The target is a NUDIX hydrolase from Pelagibacterium.

Target sequence: MKPDACSIALFHNLSVFIIQRRYEPFRGLWTLPGGRIEAGESPSECVTRELFEETGFLIEMPRHVLTETIGKGDKRFKLAVFAAIHPFRAPLPSDEIMAWDWTEPDHFAGLETTPNLGKIVRACAAHLEMYDGDL

Starting nanobody (VHH), numbered sequentially along the chain: QVQLQESGGGLVQAGGSLRLSCAASGYTVSTRASGWYRQAPGKEREFVAAILVSGMTIYADSVKGRFTISRDNAKNTVYLQMNSLKPEDTAVYYCAAYDVETNDPDYWGQGTQVTVSS

All structures and outcomes described here are computed predictions that have not been checked by experiment.

## Trial 1

Predicted annotation for V53W+S54I+M56L+Y98F: strongly affinity-reducing. In the parent, here the starting design, binder Val53 in CDR2 rests against target Glu60 and hydrogen-bonds to it through its own backbone, while binder Ser54 only grazes that glutamate. Binder Met56 lies across Glu45, Thr48 and Arg49 of a target helix, and binder Tyr98 meets target Leu58. The variant has no reliable bound pose, so the loss cannot be traced to one change.

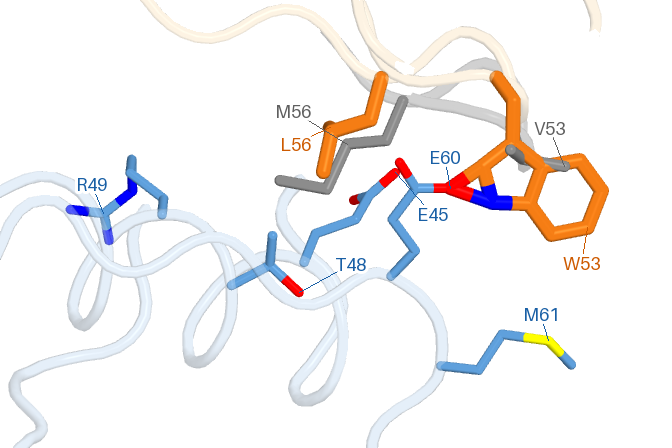
M56L and V53W, with old side chains in gray, new ones in orange, and target Glu45, Thr48, Arg49, Glu60 and Met61 in blue. These views use one predicted model apiece and draw its polar contacts as dashes; the discussion ignores those that don't recur across predictions.

## Trial 2

The computed verdict on A33L+L52Y+V53A+N103I is greatly reduced binding. The parent's Leu52 sits against target loop residues Leu58 and Glu60, with binder Ala33 just within reach of both, and binder Asn103 hydrogen-bonds to the backbone of target Leu58. Isoleucine has no side-chain group for that bond, and larger residues at 33 and 52 may crowd the loop, but the variant's placement is too uncertain to confirm either idea.

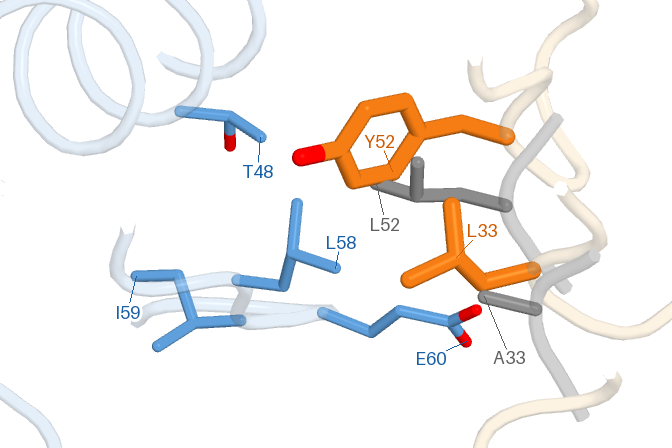
L52Y and A33L with target Thr48, Leu58, Ile59 and Glu60.

## Trial 3

Variant V53Y is predicted to be affinity-lowering. Like valine, binder Tyr53 lies against target Glu60 and keeps its backbone hydrogen bond to it. These unchanged contacts do not explain the loss, though a large ring may be harder to accommodate here.

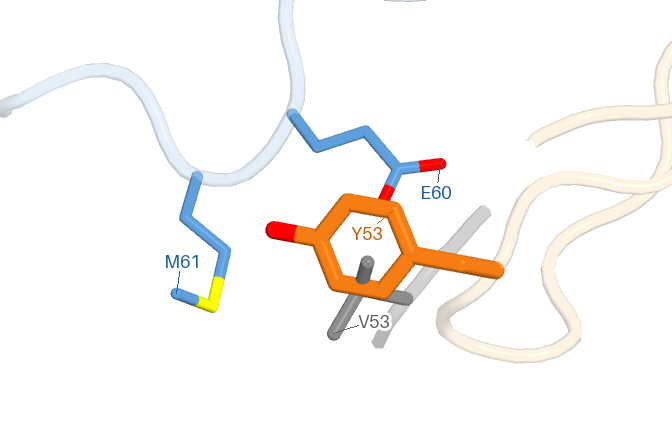
V53Y beside target Glu60 and Met61.

## Trial 4

A33Y+S54M+N103Y+D104N is expected to render the binder far less potent at binding the target. In the parent's CDR3, Asp104 forms a salt bridge with target Arg89, and Asn103 bonds to the target backbone. The changes remove the charge at 104 and the amide at 103, and enlarge two residues that had only glancing contact. No dependable pose emerges, and their contributions cannot be separated.

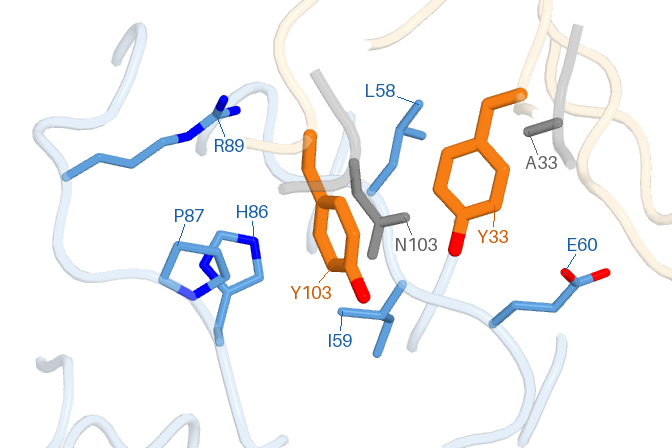
N103Y and A33Y with target Leu58, Ile59, Glu60, His86, Pro87 and Arg89.

## Trial 5

Computed for L52V+S54V+I58V+Y98S: much weaker binding to the target. The parent's Leu52 and Tyr98 both contact target Leu58, and its Ile58 contacts target Phe52. All three binder side chains shrink, which plausibly leaves these hydrophobic target residues poorly covered. This remains an inference, since the variant cannot be placed with confidence.

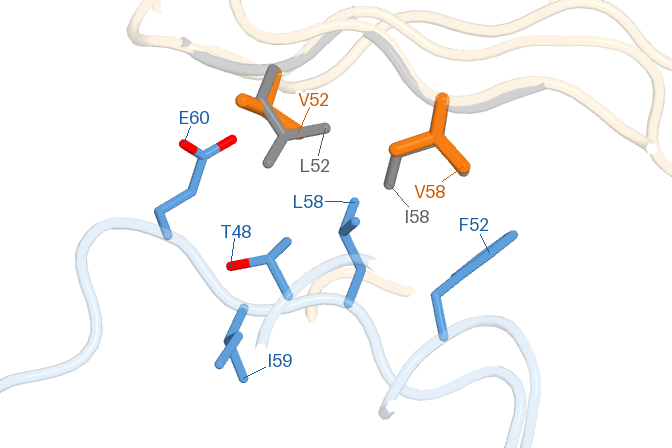
L52V and I58V, superposed on the parent's pose, with target Thr48, Phe52, Leu58, Ile59 and Glu60.

## Trial 6

Engineered into the parent, A33W+M56Y+T102Q+N103V greatly loosens modelled binding to the target. A rigid ring replaces the flexible binder Met56 along the target helix, tryptophan replaces the small Ala33, and valine cannot reproduce the side-chain hydrogen bond of Asn103. Binder Thr102 only brushes target Pro87 and Arg89 in the parent. Any of the changes could matter, and the variant's contacts are unresolved.

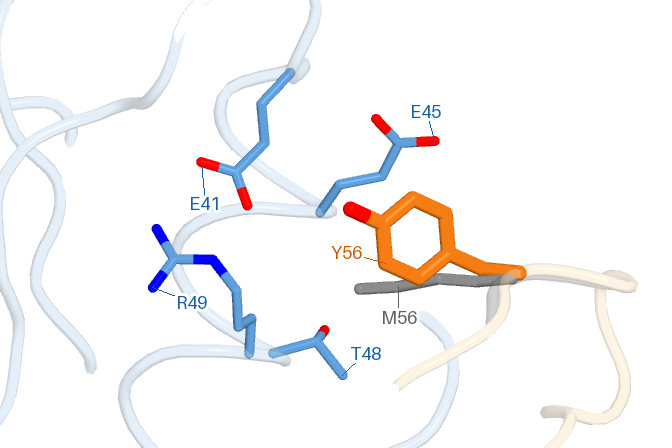
M56Y, superposed on the parent's pose, with target Glu41, Glu45, Thr48 and Arg49.

## Trial 7

Predicted annotation for A33W+V53Y+I58W+T102Y: strongly affinity-reducing. Every change introduces a large aromatic side chain, including at binder position 58, where isoleucine meets target Phe52. Crowding is a reasonable guess, and V53Y is already unfavorable alone, but there is no trustworthy pose to inspect. The starting design remains the parent.

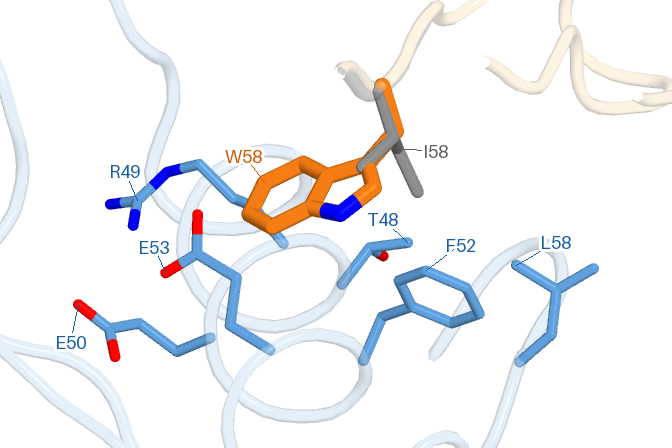
I58W, superposed on the parent's pose, with target Thr48, Arg49, Phe52, Glu53 and Leu58.

## Trial 8

The computed verdict on S54R+N103Q is improved binding. Whereas binder Ser54 scarcely reaches the target, Arg54 hydrogen-bonds to target Ser44 and Thr48 and to the backbone of target Glu60. Arginine's length and multiple donors let it span helix and loop. Binder Gln103 stays against target Leu58 but lacks asparagine's bond to that residue's backbone. The contacts suggest Arg54 as the source of the gain, although neither change is tested alone. Both are carried forward.

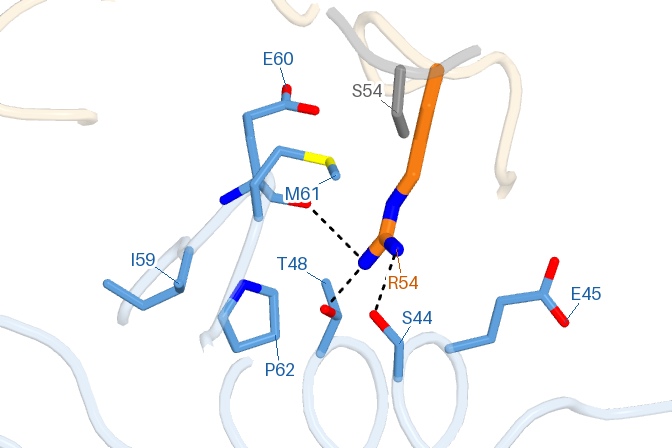
S54R with target Ser44, Glu45, Thr48 and Ile59 through Pro62.

## Trial 9

Variant I58L is predicted to be affinity-enhancing. The binder's new leucine keeps the contact with target Phe52 and also reaches target Arg49, while binder Gln103 loses its packing against target Leu58. Leucine matches isoleucine in size but branches farther from the backbone, which may fit this helical surface better. The change joins the parent.

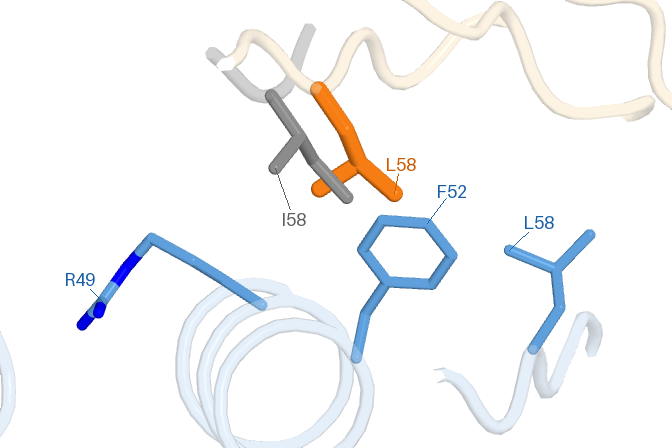
Binder I58L with target Arg49, Phe52 and Leu58.

## Trial 10

A33V+V100L is expected to render the binder less potent at binding the target. Binder Val33 now presses against target Leu58, which alanine only grazes, while binder position 100 has no lasting target contact as either valine or leucine. The added hydrophobic contact thus brings no net benefit, and the contacts do not reveal why.

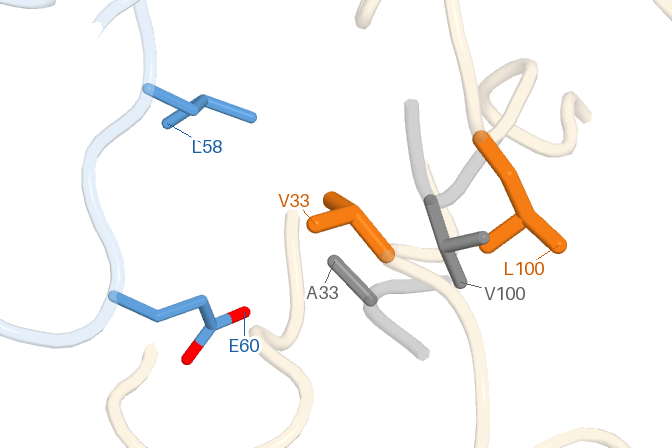
A33V and V100L with target Leu58 and Glu60.

## Trial 11

Computed for Y59P+V100L: weaker binding to the target. Neither binder position touches the target consistently before or after the change, so direct contacts offer no explanation. An effect on loop shape is possible, but cannot be assigned to either substitution. The parent is retained.

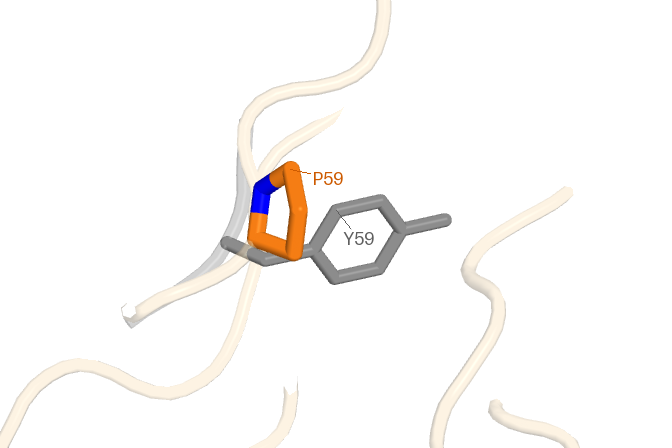
Y59P, with no target residue close enough to be drawn.

## Trial 12

Engineered into the parent, V53A+Y59P+Y98I+D104E tightens modelled binding to the target. Binder Ala53 gives up packing against target Glu60 but keeps the hydrogen bond, which needs only the binder's backbone. Binder Pro59 lightly touches target Phe52, and Ile98 takes over tyrosine's contact with target Leu58. Binder Glu104 keeps the salt bridge to target Arg89 without aspartate's additional packing.

Unchanged residues also shift their contacts. Binder Val100 now meets target Glu60, and binder Gln103 lies against target Leu58 and bonds to its backbone. Meanwhile, binder Leu52 loses target Leu58, and binder Leu58 loses target Arg49. The gain may reflect better seating of CDR3, but no single change can be credited. All four are carried forward, including V53A and Y59P, which appear earlier in unfavorable combinations.

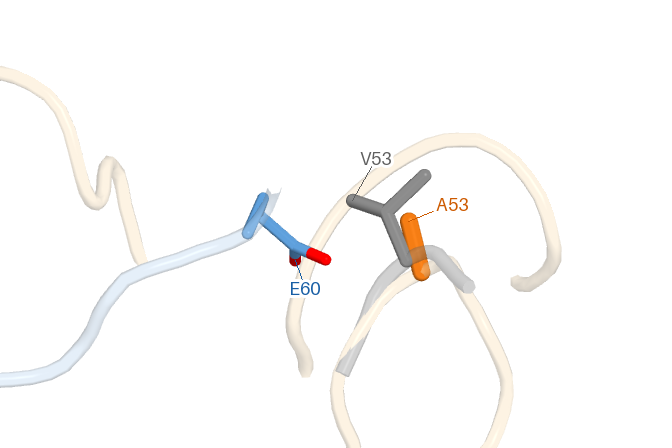
V53A beside target Glu60.

## Trial 13

Predicted annotation for L52M+R54S+P59Q+V100L: affinity-reducing. Returning binder position 54 to serine removes the hydrogen bonds to target Ser44 and Thr48 and to the backbone of target Ile59 and Glu60, along with packing against Thr48. Binder Met52 adds a contact with target Leu58, while positions 59 and 100 keep their partners. Loss of the arginine network is the likeliest cause, though it is not isolated.

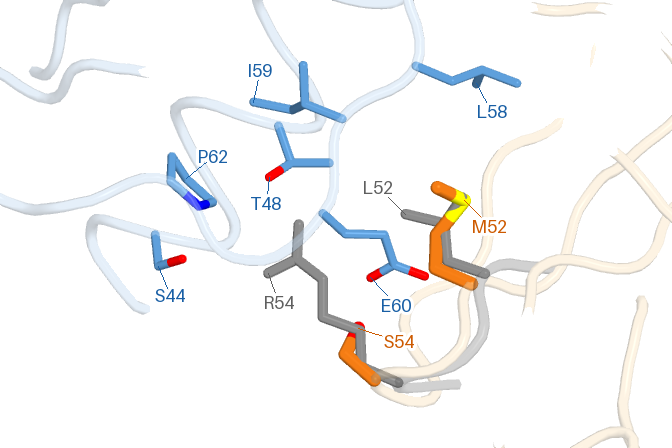
R54S and L52M with target Ser44, Thr48, Leu58, Ile59, Glu60 and Pro62.

## Trial 14

The computed verdict on A33S+L52F+R54S+Q103N is greatly reduced binding. The binder again loses Arg54, and also shortens Gln103, which in the parent bonds to the target backbone and nestles among target Leu58, His86 and Arg89. Phenylalanine adds bulk where binder Leu52 meets target Glu60. Disturbing CDR2 and CDR3 together may explain why no reliable pose is found.

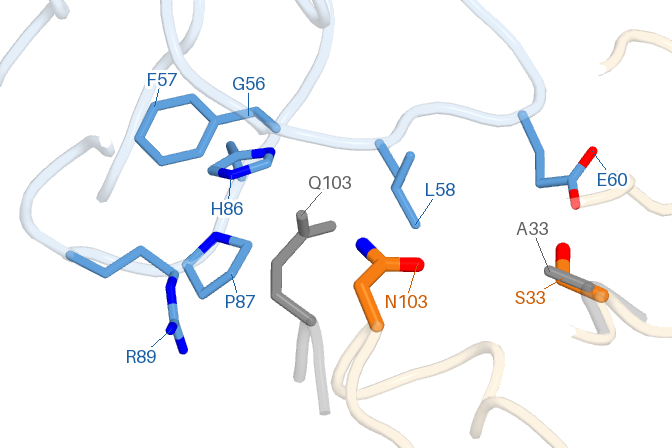
Q103N and A33S, superposed on the parent's pose, with target Gly56 through Leu58, Glu60, His86, Pro87 and Arg89.

## Trial 15

Variant R32E+L52V+L58F+E104L is predicted to be strongly affinity-lowering. Leucine at binder position 104 cannot form the salt bridge with target Arg89, and R32E puts a negative charge where the parent's arginine skims target Glu60, possibly causing repulsion. The other changes reshape the binder leucines that meet target Glu60 and Phe52. With the bound arrangement uncertain, these remain candidate explanations.

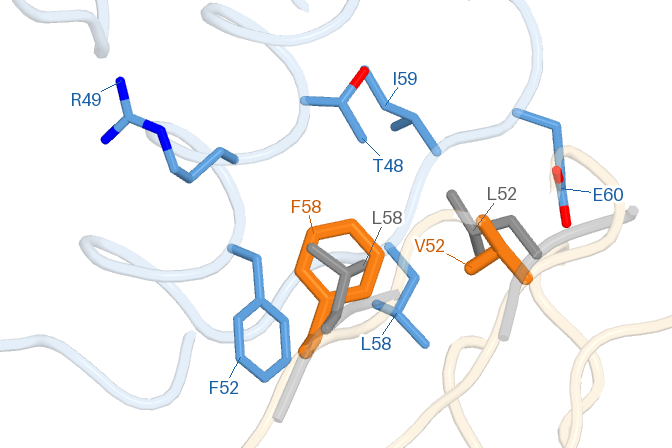
Binder L58F and L52V with target Thr48, Arg49, Phe52, Leu58, Ile59 and Glu60.

## Trial 16

A53I+R54S+V100L+Q103Y is expected to render the binder less potent at binding the target. Binder Tyr103 spreads over target Leu58, Ile59, His86 and Pro87. It exchanges glutamine's hydrogen bond for one to the target Glu60 backbone, and its own backbone bonds to target Arg89. Binder Ile53 adds packing against target Glu60. However, the Arg54 network disappears, and binder Leu100 leaves target Leu58 and only grazes Glu60. The new contacts apparently do not make up for those lost.

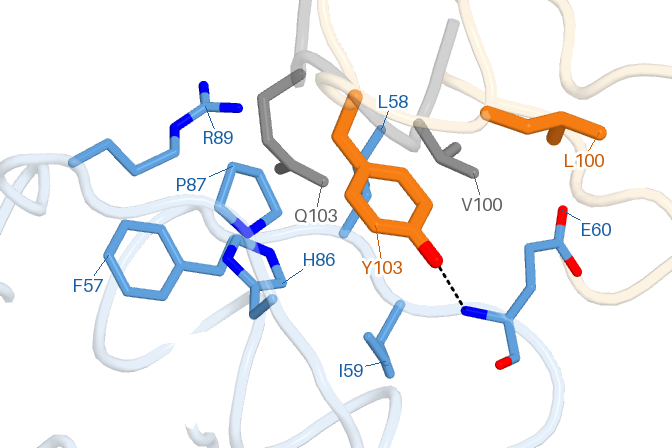
Q103Y and V100L with target Phe57 through Glu60, His86, Pro87 and Arg89.

## Trial 17

Computed for A33V: weaker binding to the target. Binder Val33 makes only marginal contact with target Leu58 and Glu60, little more than alanine does, while binder Leu52 and Val100 both lose their packing against Glu60. This isolated change suggests that extra bulk at this CDR1 position disturbs the fit of other interface residues, consistent with the outcome of trial 10.

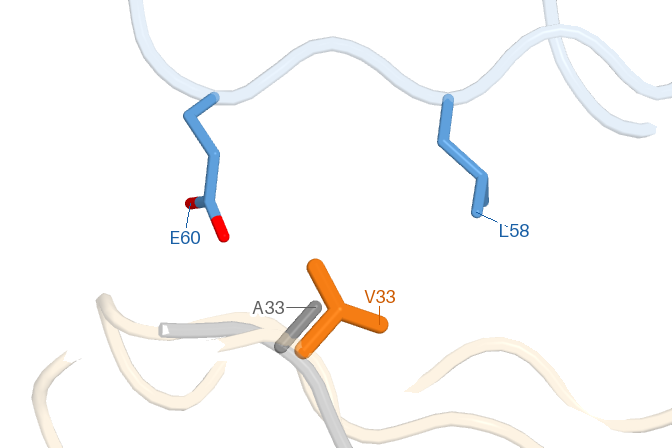
A33V with target Leu58 and Glu60.

## Trial 18

Engineered into the parent, E104D roughly preserves modelled binding to the target. Both binder side chains form the salt bridge with target Arg89, suggesting that charge matters more here than length. The parent keeps Glu104.

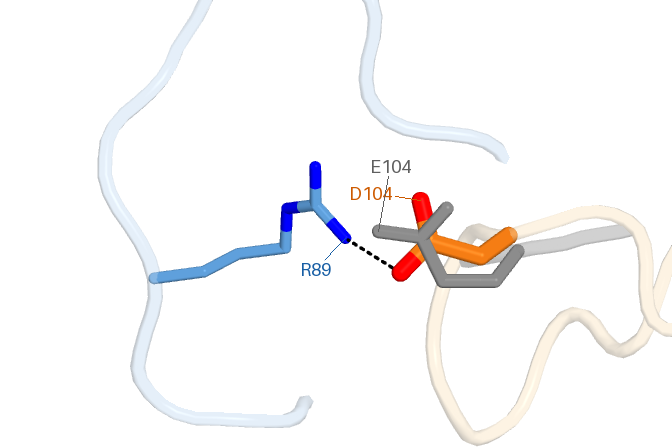
E104D opposite target Arg89.

## Final design

The best design is the variant from trial 12, which carries V53A+S54R+I58L+Y59P+Y98I+N103Q+D104E relative to the start. It has a confidently modelled interface and is predicted to bind far better than the starting nanobody.

Final sequence: QVQLQESGGGLVQAGGSLRLSCAASGYTVSTRASGWYRQAPGKEREFVAAILARGMTLPADSVKGRFTISRDNAKNTVYLQMNSLKPEDTAVYYCAAIDVETQEPDYWGQGTQVTVSS

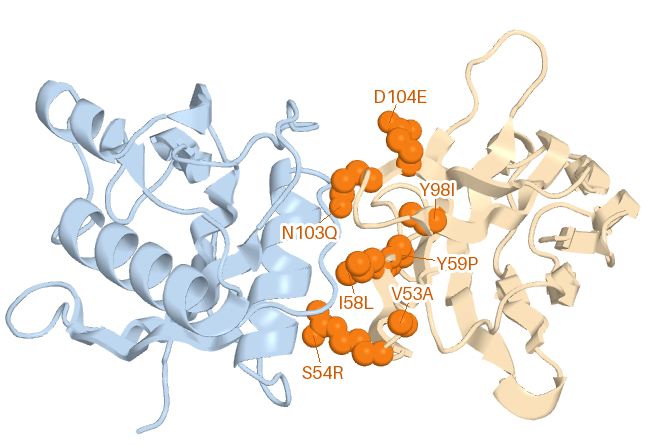
The final complex, with the target in pale blue, the binder in pale orange and the side chains that differ from the start as orange spheres.

## What the predictions favor

The predictions favor a binder that engages the target helix from Ser44 to Glu53, the loop around Leu58 and Glu60, and Arg89. In CDR2, the long, hydrogen-donating Arg54 links the helix to the loop backbone. Flexible binder Met56 lies along the helix, and binder Leu58, preferred over isoleucine in a direct comparison, joins framework Phe47 against target Phe52. Binder Leu52 and the backbone of Ala53 hold target Glu60, while framework Lys64 pairs with target Glu53.

In CDR3, the favored design places aliphatic Ile98 and Val100 against target Leu58, with the amide of Gln103 bonding to that residue's backbone. Target Arg89 is met by the backbone of binder Thr102 and by an acid at 104, either glutamate or aspartate.

The predictions argue for keeping binder positions 33 and 53 small, since valine at 33 and tyrosine at 53 are each unfavorable alone. They also disfavor replacing Leu52, Arg54 or Met56, removing the charge at 104, or adding several aromatic residues at once, although that evidence comes only from combined changes. Extra packing is not enough to improve predicted binding, particularly when it comes with the loss of hydrogen bonds that tie the two parts of the site together.